# Designing a minibinder for a bacterial HEPN domain protein

How does a small helical protein grip a surface that is part oily and part polar? The site considered here, on a bacterial RiboL-PSP-HEPN domain-containing protein, mixes hydrophobic side chains with charged groups and exposed loop backbone. A binder has to fit that shape while compensating any polar group it takes away from water.

Target sequence: MPRKLGLKKSALEFMQEALEIRAFLEMAKSSMSDQHVTWAYEYGILRLYRSFEALMLDLLVGALNHDTSAISQQTGIDFPKHLTAEVCEYLVTNGKGFDFQGRDGLIKTIKRFVQDDHYLCEVVKQPKYKVTLEQLSALRNYAAHDSEHAKDRAKNAVDQQKIGTAGGWLKSEDRLEKIIDKLGEFAREIEERAPY

The starting binder, 88 residues long: GKTVDEAIAMFELQLVALRFLLKIAEDPELRRQLRAVHRLVERAARRYLASGGDEALDPALQREIFAAIREIQPAIEARAEKLNRESQ

This is the structural model for those sequences.
């Protein structure tokens, strides 16, 4: 059976994008002023977040395209077992954009569309990804919006009473790189477990 | 039973699914029936939320929703199957 453009490829593409972000950060550190490096780190978390969202959307669409039993059970509407990817994307995004709100929001979204024993549930719930997923969401929001609310959420996610800019925090001690590496680990686990 | 969060998520997903089915339905009778089910689900959700989740889901209203879905289920399946064929 030929491998279709699918979930393993989406995971590998995420890992490649993560490596490209890492390379960009290294170049920035070697060639830019300290302030410009901070901006590069804020761009980096924004880019990383978008890539991760795209991966999660592909995974949910793929899961629903393969098996609709969870949504049929949840709604009481018997869908055909398989739906086209276009239909599945509409159901996952509600005809809007796809965005999760932290780890708990991501888990809730996954559970709407797959059974509790699905590998996506198992991987995303692992404690080793908890801090990373919380920091990814909170720091991306702070980088994007620069509001007191976003700043307070970022303080909570990093467990600190004070935080400067999102970029400053992410730059310090290679924290963005640590998030990137942990999400790479997440994506590698997805690539290994995805059926195609 | 369901927690309050689980019940709310069920209602939200039902409304999303029904709105999608309304979007793809071609038969006016199916559209009318889907709108009626959508209103039943909206009413059930509003009643449940107004109770603060302290009351169980209303069994009579749940039976009415499921009966309405069961009645239109063959038309839903036929339309979804046709859409799958057209998409391939």
């Amino acid at each position: 059976m030929p491998r279709k453009l699918g979930l393993k490829k989406s995971a590998l593409e995420f890992m490649q994008e993560a490596l490209e972000i890492r390379a960009f950060l290294e170049m920035a550190k070697s060639s830019m002023s300290d302030q410009h490096v901070t901006w590069a780190y804020e761009y980096g978390i924004l880019r990383l977040y978008r890539s991760f969202e795209a991966l999660m959307l592909d995974l949910l669409v793929g899961a629903l395209n393969h098996d609709t039993s969870a949504i049929s059970q949840q709604t009481g509407i018997d869908f055909p077992k398989h739906l086209t990817a276009e239909v599945c994307e509409y159901l996952v995004t509600n005809g809007k954009g796809f965005d999760f709100q932290g780890r708990d929001g991501l888990i809730k979204t996954i559970k709407r569309f797959v059974q509790d024993d699905h590998y996506l549930c198992e991987v995303v719930k692992q404690p080793k990804y908890k801090v990373t997923l919380e920091q990814l969401s909170a720091l991306r929001n702070y980088a994007a919006h620069d509001s007191e609310h976003a700043k307070d959420r970022a303080k909570n996610a990093v467990d600190q009473q004070k935080i400067g800019t999102a970029g400053g925090w992410l730059k310090s001690e290679d924290r963005l790189e640590k998030i990137i590496d942990k999400l790479g680990e997440f994506a590698r686990e997805i690539e290994e477990r995805a059926p195609y | 039973g369901k927690t309050v969060d689980e019940a709310i998520a069920m209602f939200e997903l039902q409304l999303v699914a029904l709105r999608f089915l309304l979007k793809i339905a071609e038969d006016p009778e199916l559209r009318r029936q889907l709108r009626a089910v959508h209103r039943l689900v909206e009413r059930a959700a509003r009643r449940y939320l107004a109770s603060g989740g302290d009351e169980a889901l209303d069994p009579a209203l749940q039976r009415e929703i499921f009966a309405a879905i069961r009645e239109i289920q063959p038309a839903i399946e036929a339309r979804a199957e046709k859409l799958n064929r057209e998409s391939q």

All structures and effects on binding come from a computer model, not from measurement. Each variant mutates the reference, meaning the best binder so far, and is compared with it.

1. Glutamine 14 to leucine alters a helix 1 residue that rests against the target's Thr75 and hydrogen bonds to its backbone. The predicted loss is large, and the model cannot place the binder reliably. Leucine's side chain cannot form that bond, which probably helps anchor the helix.

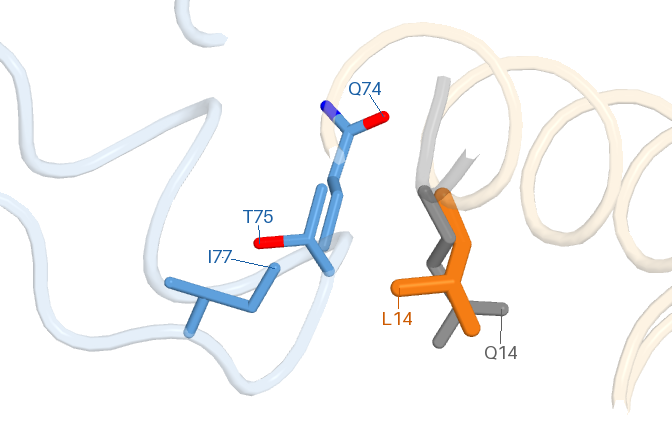
Glutamine 14 to leucine, with the old side chain in gray, the new one in orange, and target residues Gln74, Thr75 and Ile77 in blue. The close-ups each come from a single predicted structure, whose polar contacts are dashed; only those that persist from model to model count as bonds in the text.

2. Phenylalanine 20 to methionine replaces a helix 1 ring that lies against the target's Val87, Tyr90 and Leu91. This variant ranks higher and becomes the reference. Methionine keeps those contacts and also reaches target Phe79, suggesting that a flexible chain fits this hydrophobic patch better than a rigid ring.

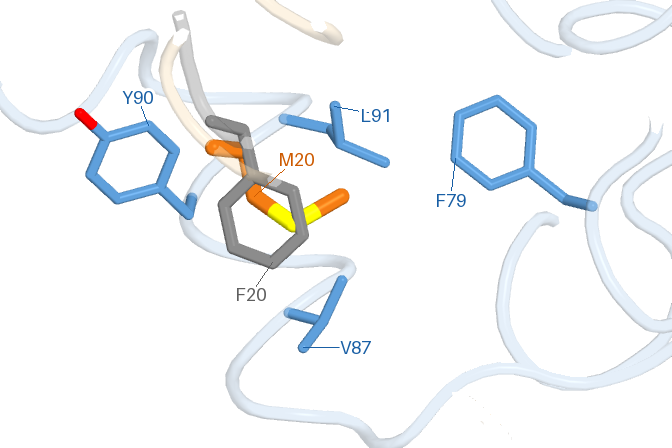
Phenylalanine 20 to methionine, with target Phe79, Val87, Tyr90 and Leu91.

3. Isoleucine 69 to leucine reshapes a helix 3 side chain touching the target's Gly76 and Ile77. It is predicted to diminish binding sharply. Leucine retains only the Ile77 contact, and the binder's Ile76 loses its own contact with that residue. Since the two side chains are isomers, the branch position likely matters.

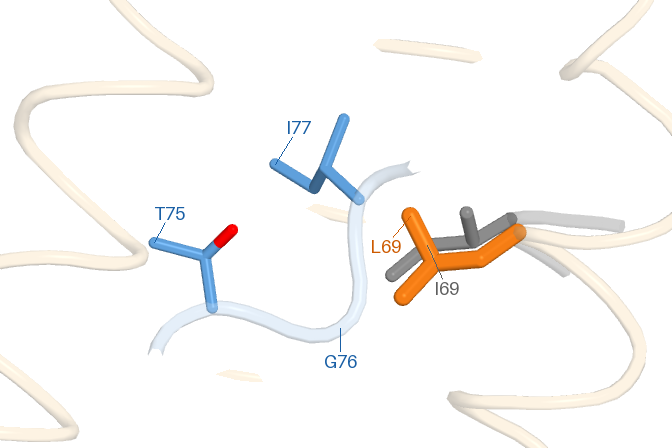
Isoleucine 69 to leucine, with target Thr75, Gly76 and Ile77.

4. Arginine 19 to leucine comes with methionine 20 to tyrosine. The arginine hydrogen bonds to the target's Asn94, while the methionine occupies the hydrophobic patch. The pair ranks far lower, with no dependable binding geometry. The missing hydrogen bond, tyrosine's bulk and hydroxyl, or both could be responsible.

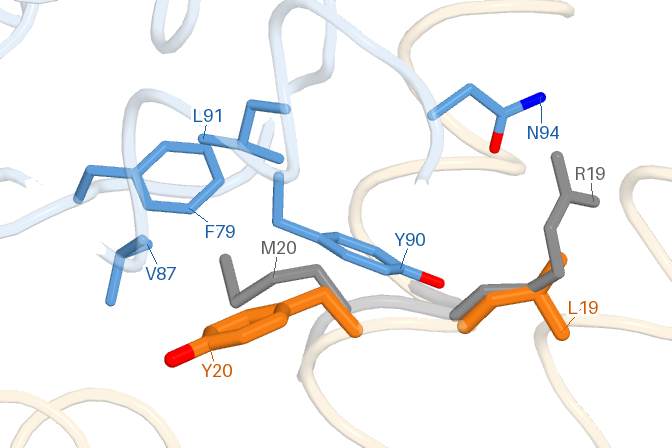
Arginine 19 to leucine and methionine 20 to tyrosine, with target Phe79, Val87, Tyr90, Leu91 and Asn94.

5. Serine 87 to alanine removes a hydroxyl at the end of helix 3, where the serine grazes the target's Thr84. The result is a predicted gain, and the mutation is kept. Alanine's contact is just as faint, so the contacts offer no explanation, though its preference for helices may contribute.

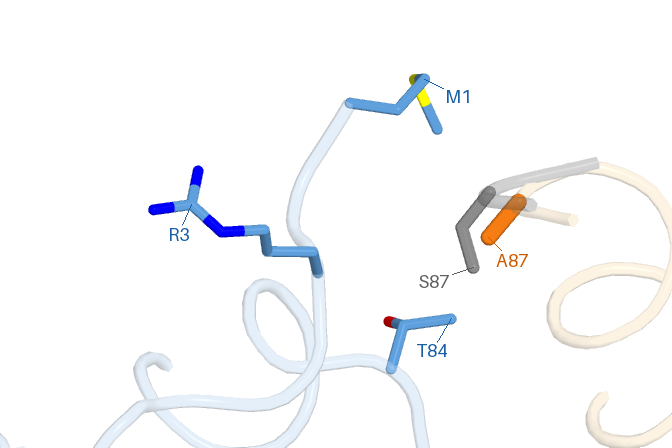
Serine 87 to alanine, with target Met1, Arg3 and Thr84.

6. Methionine 20 to aspartate is paired with glutamine 73 to tyrosine. The methionine sits in the hydrophobic patch, and the glutamine, on helix 3, contacts the target's Asp78 and hydrogen bonds to its backbone. Together they are predicted to be very harmful, and the binder's placement becomes uncertain. Burying a charge and removing a backbone bond are both plausible causes.

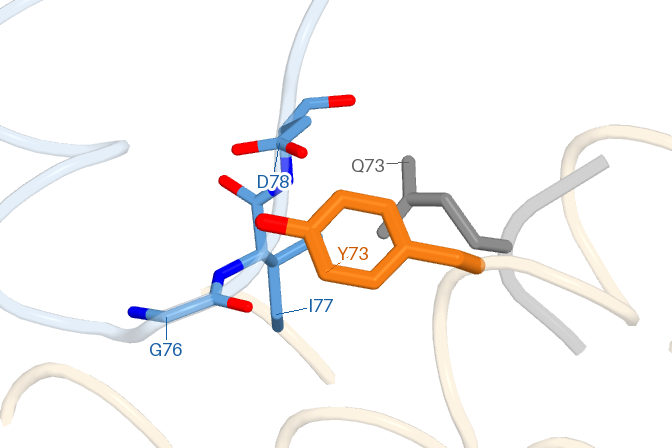
Glutamine 73 to tyrosine, overlaid on the reference pose, with target Gly76, Ile77 and Asp78.

7. Methionine 20 to asparagine changes only the residue facing the target's Phe79, Val87, Tyr90 and Leu91. A large predicted loss follows, and no convincing complex emerges. A short, polar amide probably fills the patch poorly and sheds water without finding good partners.

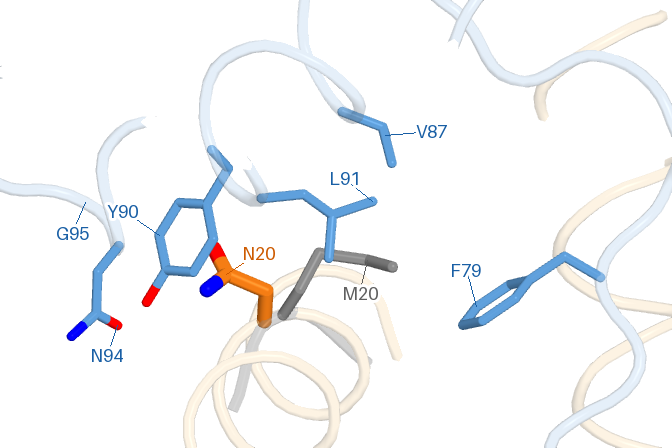
Methionine 20 to asparagine, overlaid on the reference pose, with target Phe79, Val87, Tyr90, Leu91 and Asn94.

8. Valine 16 to threonine accompanies methionine 20 to lysine. The valine touches the target's Leu91 and Asn94, one helical turn from the methionine in its patch. This variant ranks far lower and has no trustworthy modelled arrangement. Lysine's charge among hydrophobic residues is a likely problem, although this pair cannot separate the two effects.

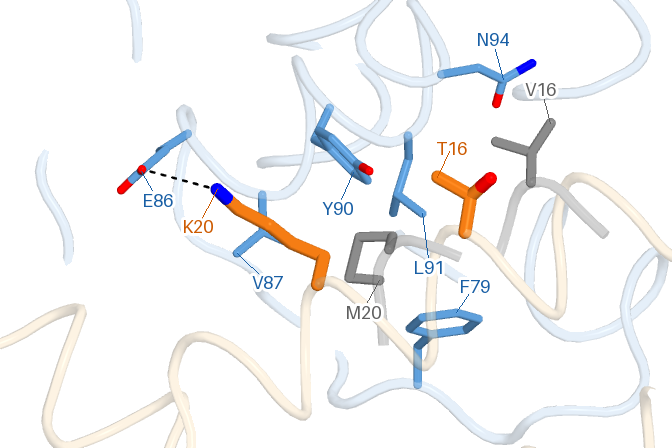
Valine 16 to threonine and methionine 20 to lysine, with target Phe79, Glu86, Val87, Tyr90, Leu91 and Asn94.

9. Lysine 23 to glutamate and isoleucine 24 to tyrosine lie further along helix 1. The lysine leans on the target's Tyr90, and the isoleucine brushes its Val87. The combination is predicted to diminish binding greatly. Glutamate still meets Tyr90 and the new tyrosine skims target Glu86, while the binder's Leu21 loses target Phe79. Added negative charge near Glu86 or disturbed packing might explain the result.

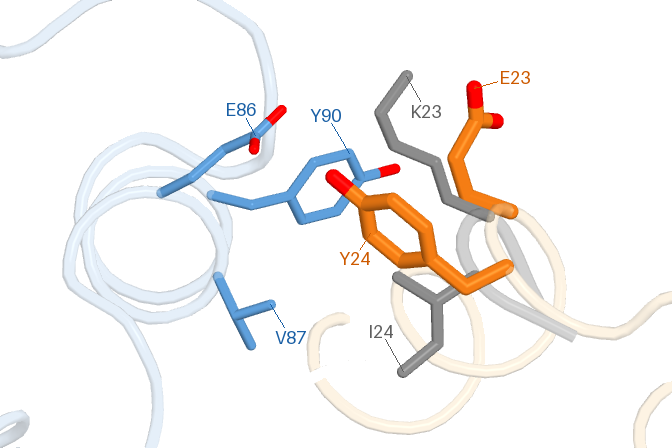
Lysine 23 to glutamate and isoleucine 24 to tyrosine, with target Glu86, Val87 and Tyr90.

10. Methionine 10 to glutamine joins valine 16 to threonine, both on helix 1. The methionine only just reaches the target's Gln74, and the valine sits against its Leu91 and Asn94. The pair is predicted to boost binding and is carried forward. Glutamine now contacts Gln74 and hydrogen bonds to its backbone, while threonine preserves valine's packing and adds a hydrogen bond to Asn94. Either bond, or both, could supply the gain.

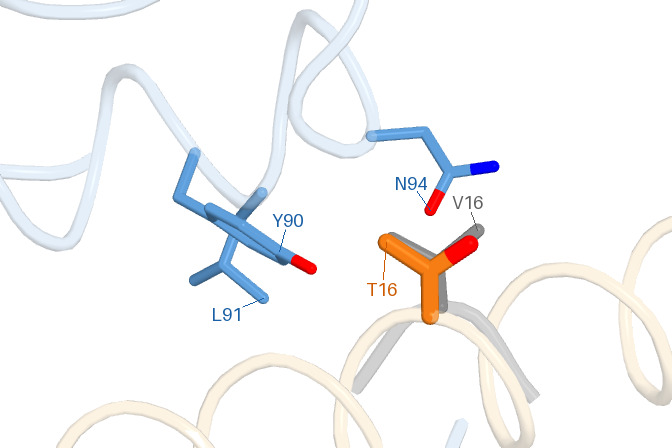
Valine 16 to threonine, with target Tyr90, Leu91 and Asn94.

11. Glutamate 12 to arginine reverses a helix 1 charge in light contact with the target's Arg112. The variant ranks lower. The new arginine finds no stable partner, plausibly because attraction to Arg112 has turned into repulsion.

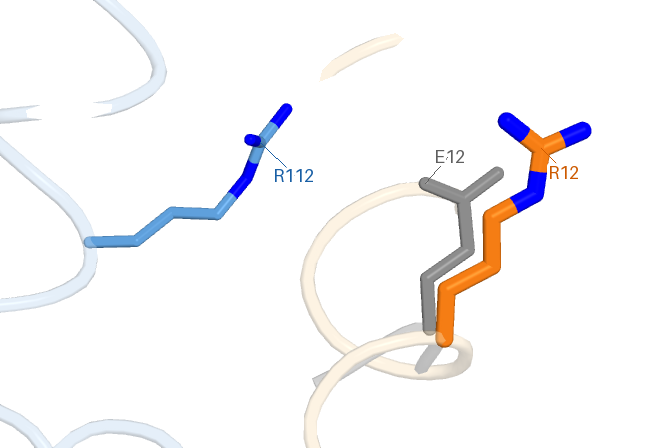
Glutamate 12 to arginine, with target Arg112.

12. Threonine 16 to tryptophan enlarges the residue that touches the target's Leu91 and hydrogen bonds to its Asn94. This is predicted to be strongly harmful. The binder shifts, and tryptophan lands on target Ile71, Arg112 and Phe113. Binder Leu13 loses target Ile71 and Phe113, and binder Met20 loses target Val87. The ring appears too large for the original space.

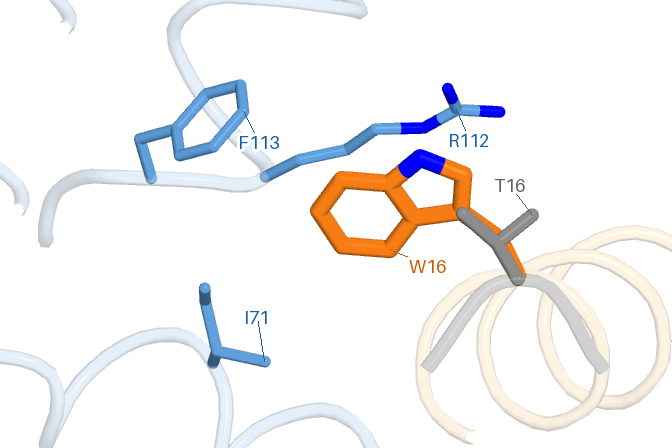
Threonine 16 to tryptophan, with the old binder overlaid on the new pose beside target Ile71, Arg112 and Phe113.

13. Arginine 19 to valine shortens a side chain that, in the current reference, lightly contacts the target's Tyr90 and Asn94. The outcome is a predicted loss. Valine grazes only Tyr90, and packing rearranges elsewhere, with the binder's Met20 losing target Phe79. Arginine's reach and polar tip probably suit this position better.

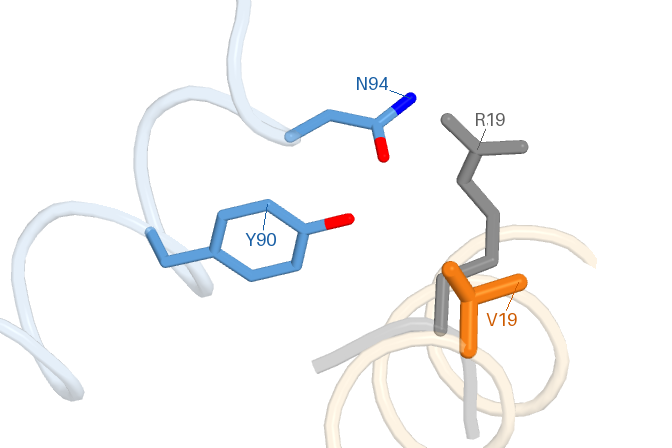
Arginine 19 to valine, with target Tyr90 and Asn94.

14. Alanine 17 to phenylalanine puts a ring on helix 1 where a methyl group brushes the target's Thr75, Ile77, Phe79 and Leu91. It ranks far lower, and the model settles on no reliable complex. With neighbours on several sides, there is probably no room for the ring.

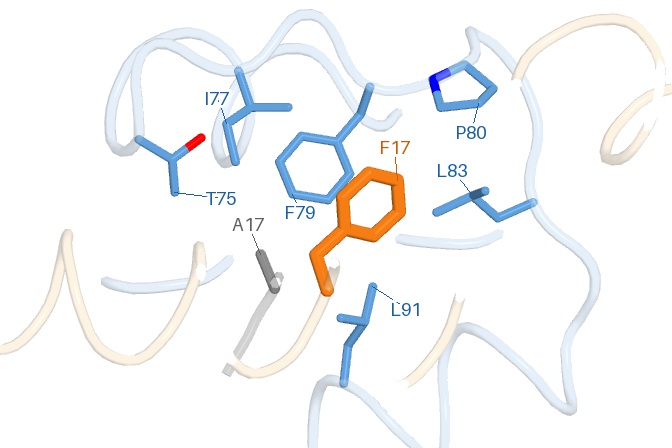
Alanine 17 to phenylalanine, with target Thr75, Ile77, Phe79, Pro80, Leu83 and Leu91.

15. Leucine 21 to methionine swaps a helix 1 residue resting on the target's Ile77. The mutation is predicted to be harmless but no real help, so the reference keeps leucine. Methionine contacts target Phe79 instead, apparently trading one hydrophobic contact for a comparable one.

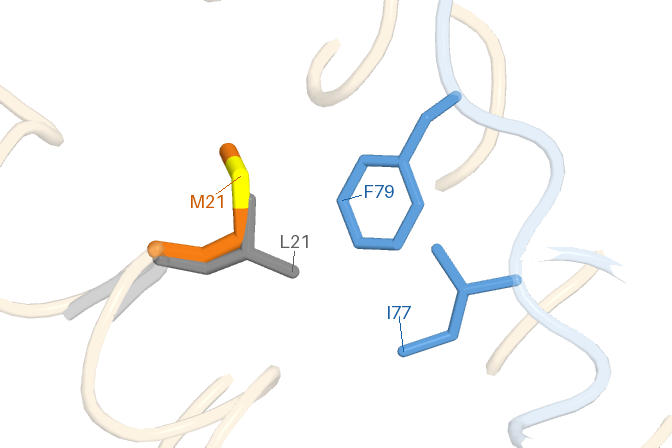
Leucine 21 to methionine, with target Ile77 and Phe79.

16. Leucine 83 to histidine changes a helix 3 residue in glancing contact with the target's Thr84 and Val87. It is predicted to be helpful and enters the reference. Histidine keeps those light contacts and also skims target Glu86, while the binder's Thr16 and Arg19 settle against target Tyr90. A polar ring may suit this rim, though such faint contacts leave the cause unclear.

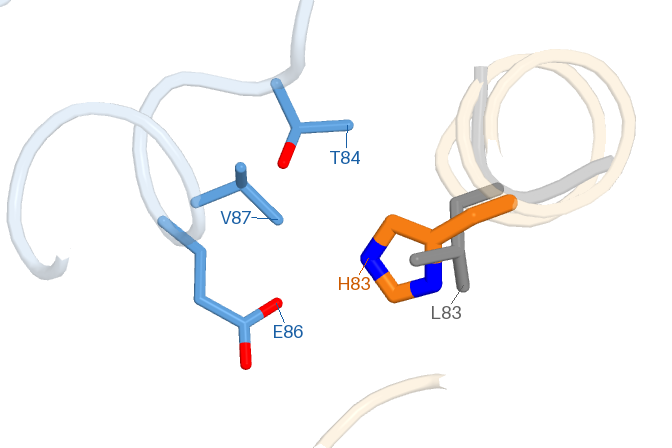
Leucine 83 to histidine, with target Thr84, Glu86 and Val87.

17. Arginine 70 to threonine replaces a helix 3 residue that forms a salt bridge with the target's Asp78. Predicted binding is essentially unchanged, and the reference stays. Threonine makes no lasting target contact, so the bridge seems to add little, as is common for charge pairs exposed to water.

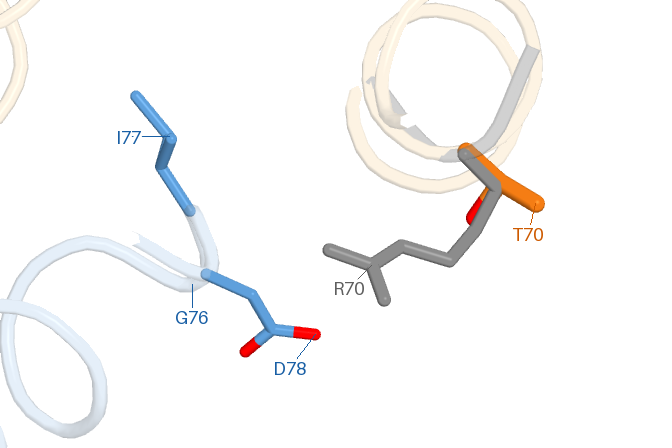
Arginine 70 to threonine, with target Gly76, Ile77 and Asp78.

The best design is variant 16, which ranks far higher than the start in predicted binding. It differs from the start by carrying Gln10, Thr16, Met20, His83 and Ala87.

Its sequence: GKTVDEAIAQFELQLTALRMLLKIAEDPELRRQLRAVHRLVERAARRYLASGGDEALDPALQREIFAAIREIQPAIEARAEKHNREAQ

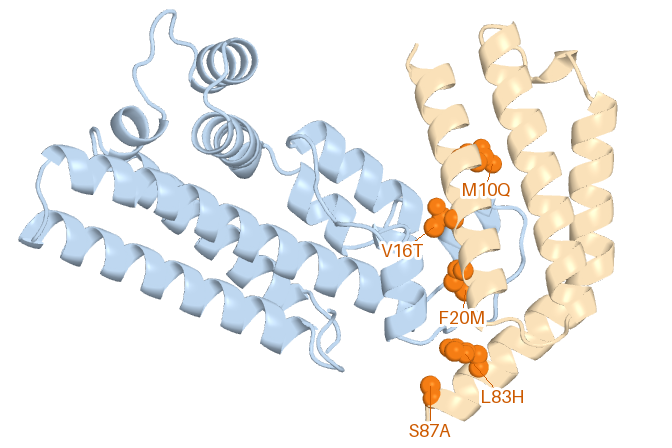
The final complex, with the target in pale blue, the binder in pale orange, and side chains that differ from the start as orange spheres.

What does this target want from a binder? The predictions favor a closely fitted hydrophobic centre. On binder helix 1, that means flexible, nonpolar Met20 against the target's Phe79, Val87, Tyr90 and Leu91, a small residue at 17, and leucine or methionine at 21. Binder Leu13 covers the target's Ile71 and Phe113, though it is never varied. On helix 3, isoleucine is preferred to leucine at 69, beside the target's Ile77.

Around that centre, the predictions favor polar side chains with partners in reach. The binder's Gln10, Gln14, Gln73 and Asn84 hydrogen bond to target backbone, with Gln14 having the most direct support, and its Thr16 and Arg19 both bond to target Asn94. At the edges, the favored binder residues are glutamate at 12, histidine at 83 and alanine at 87, while 70 accepts arginine or threonine. The choices to avoid, by these predictions, are polar or charged residues at 20, large rings at 16 or 17, leucine at 14, valine at 19, positive charge at 12, and glutamate at 23 combined with tyrosine at 24.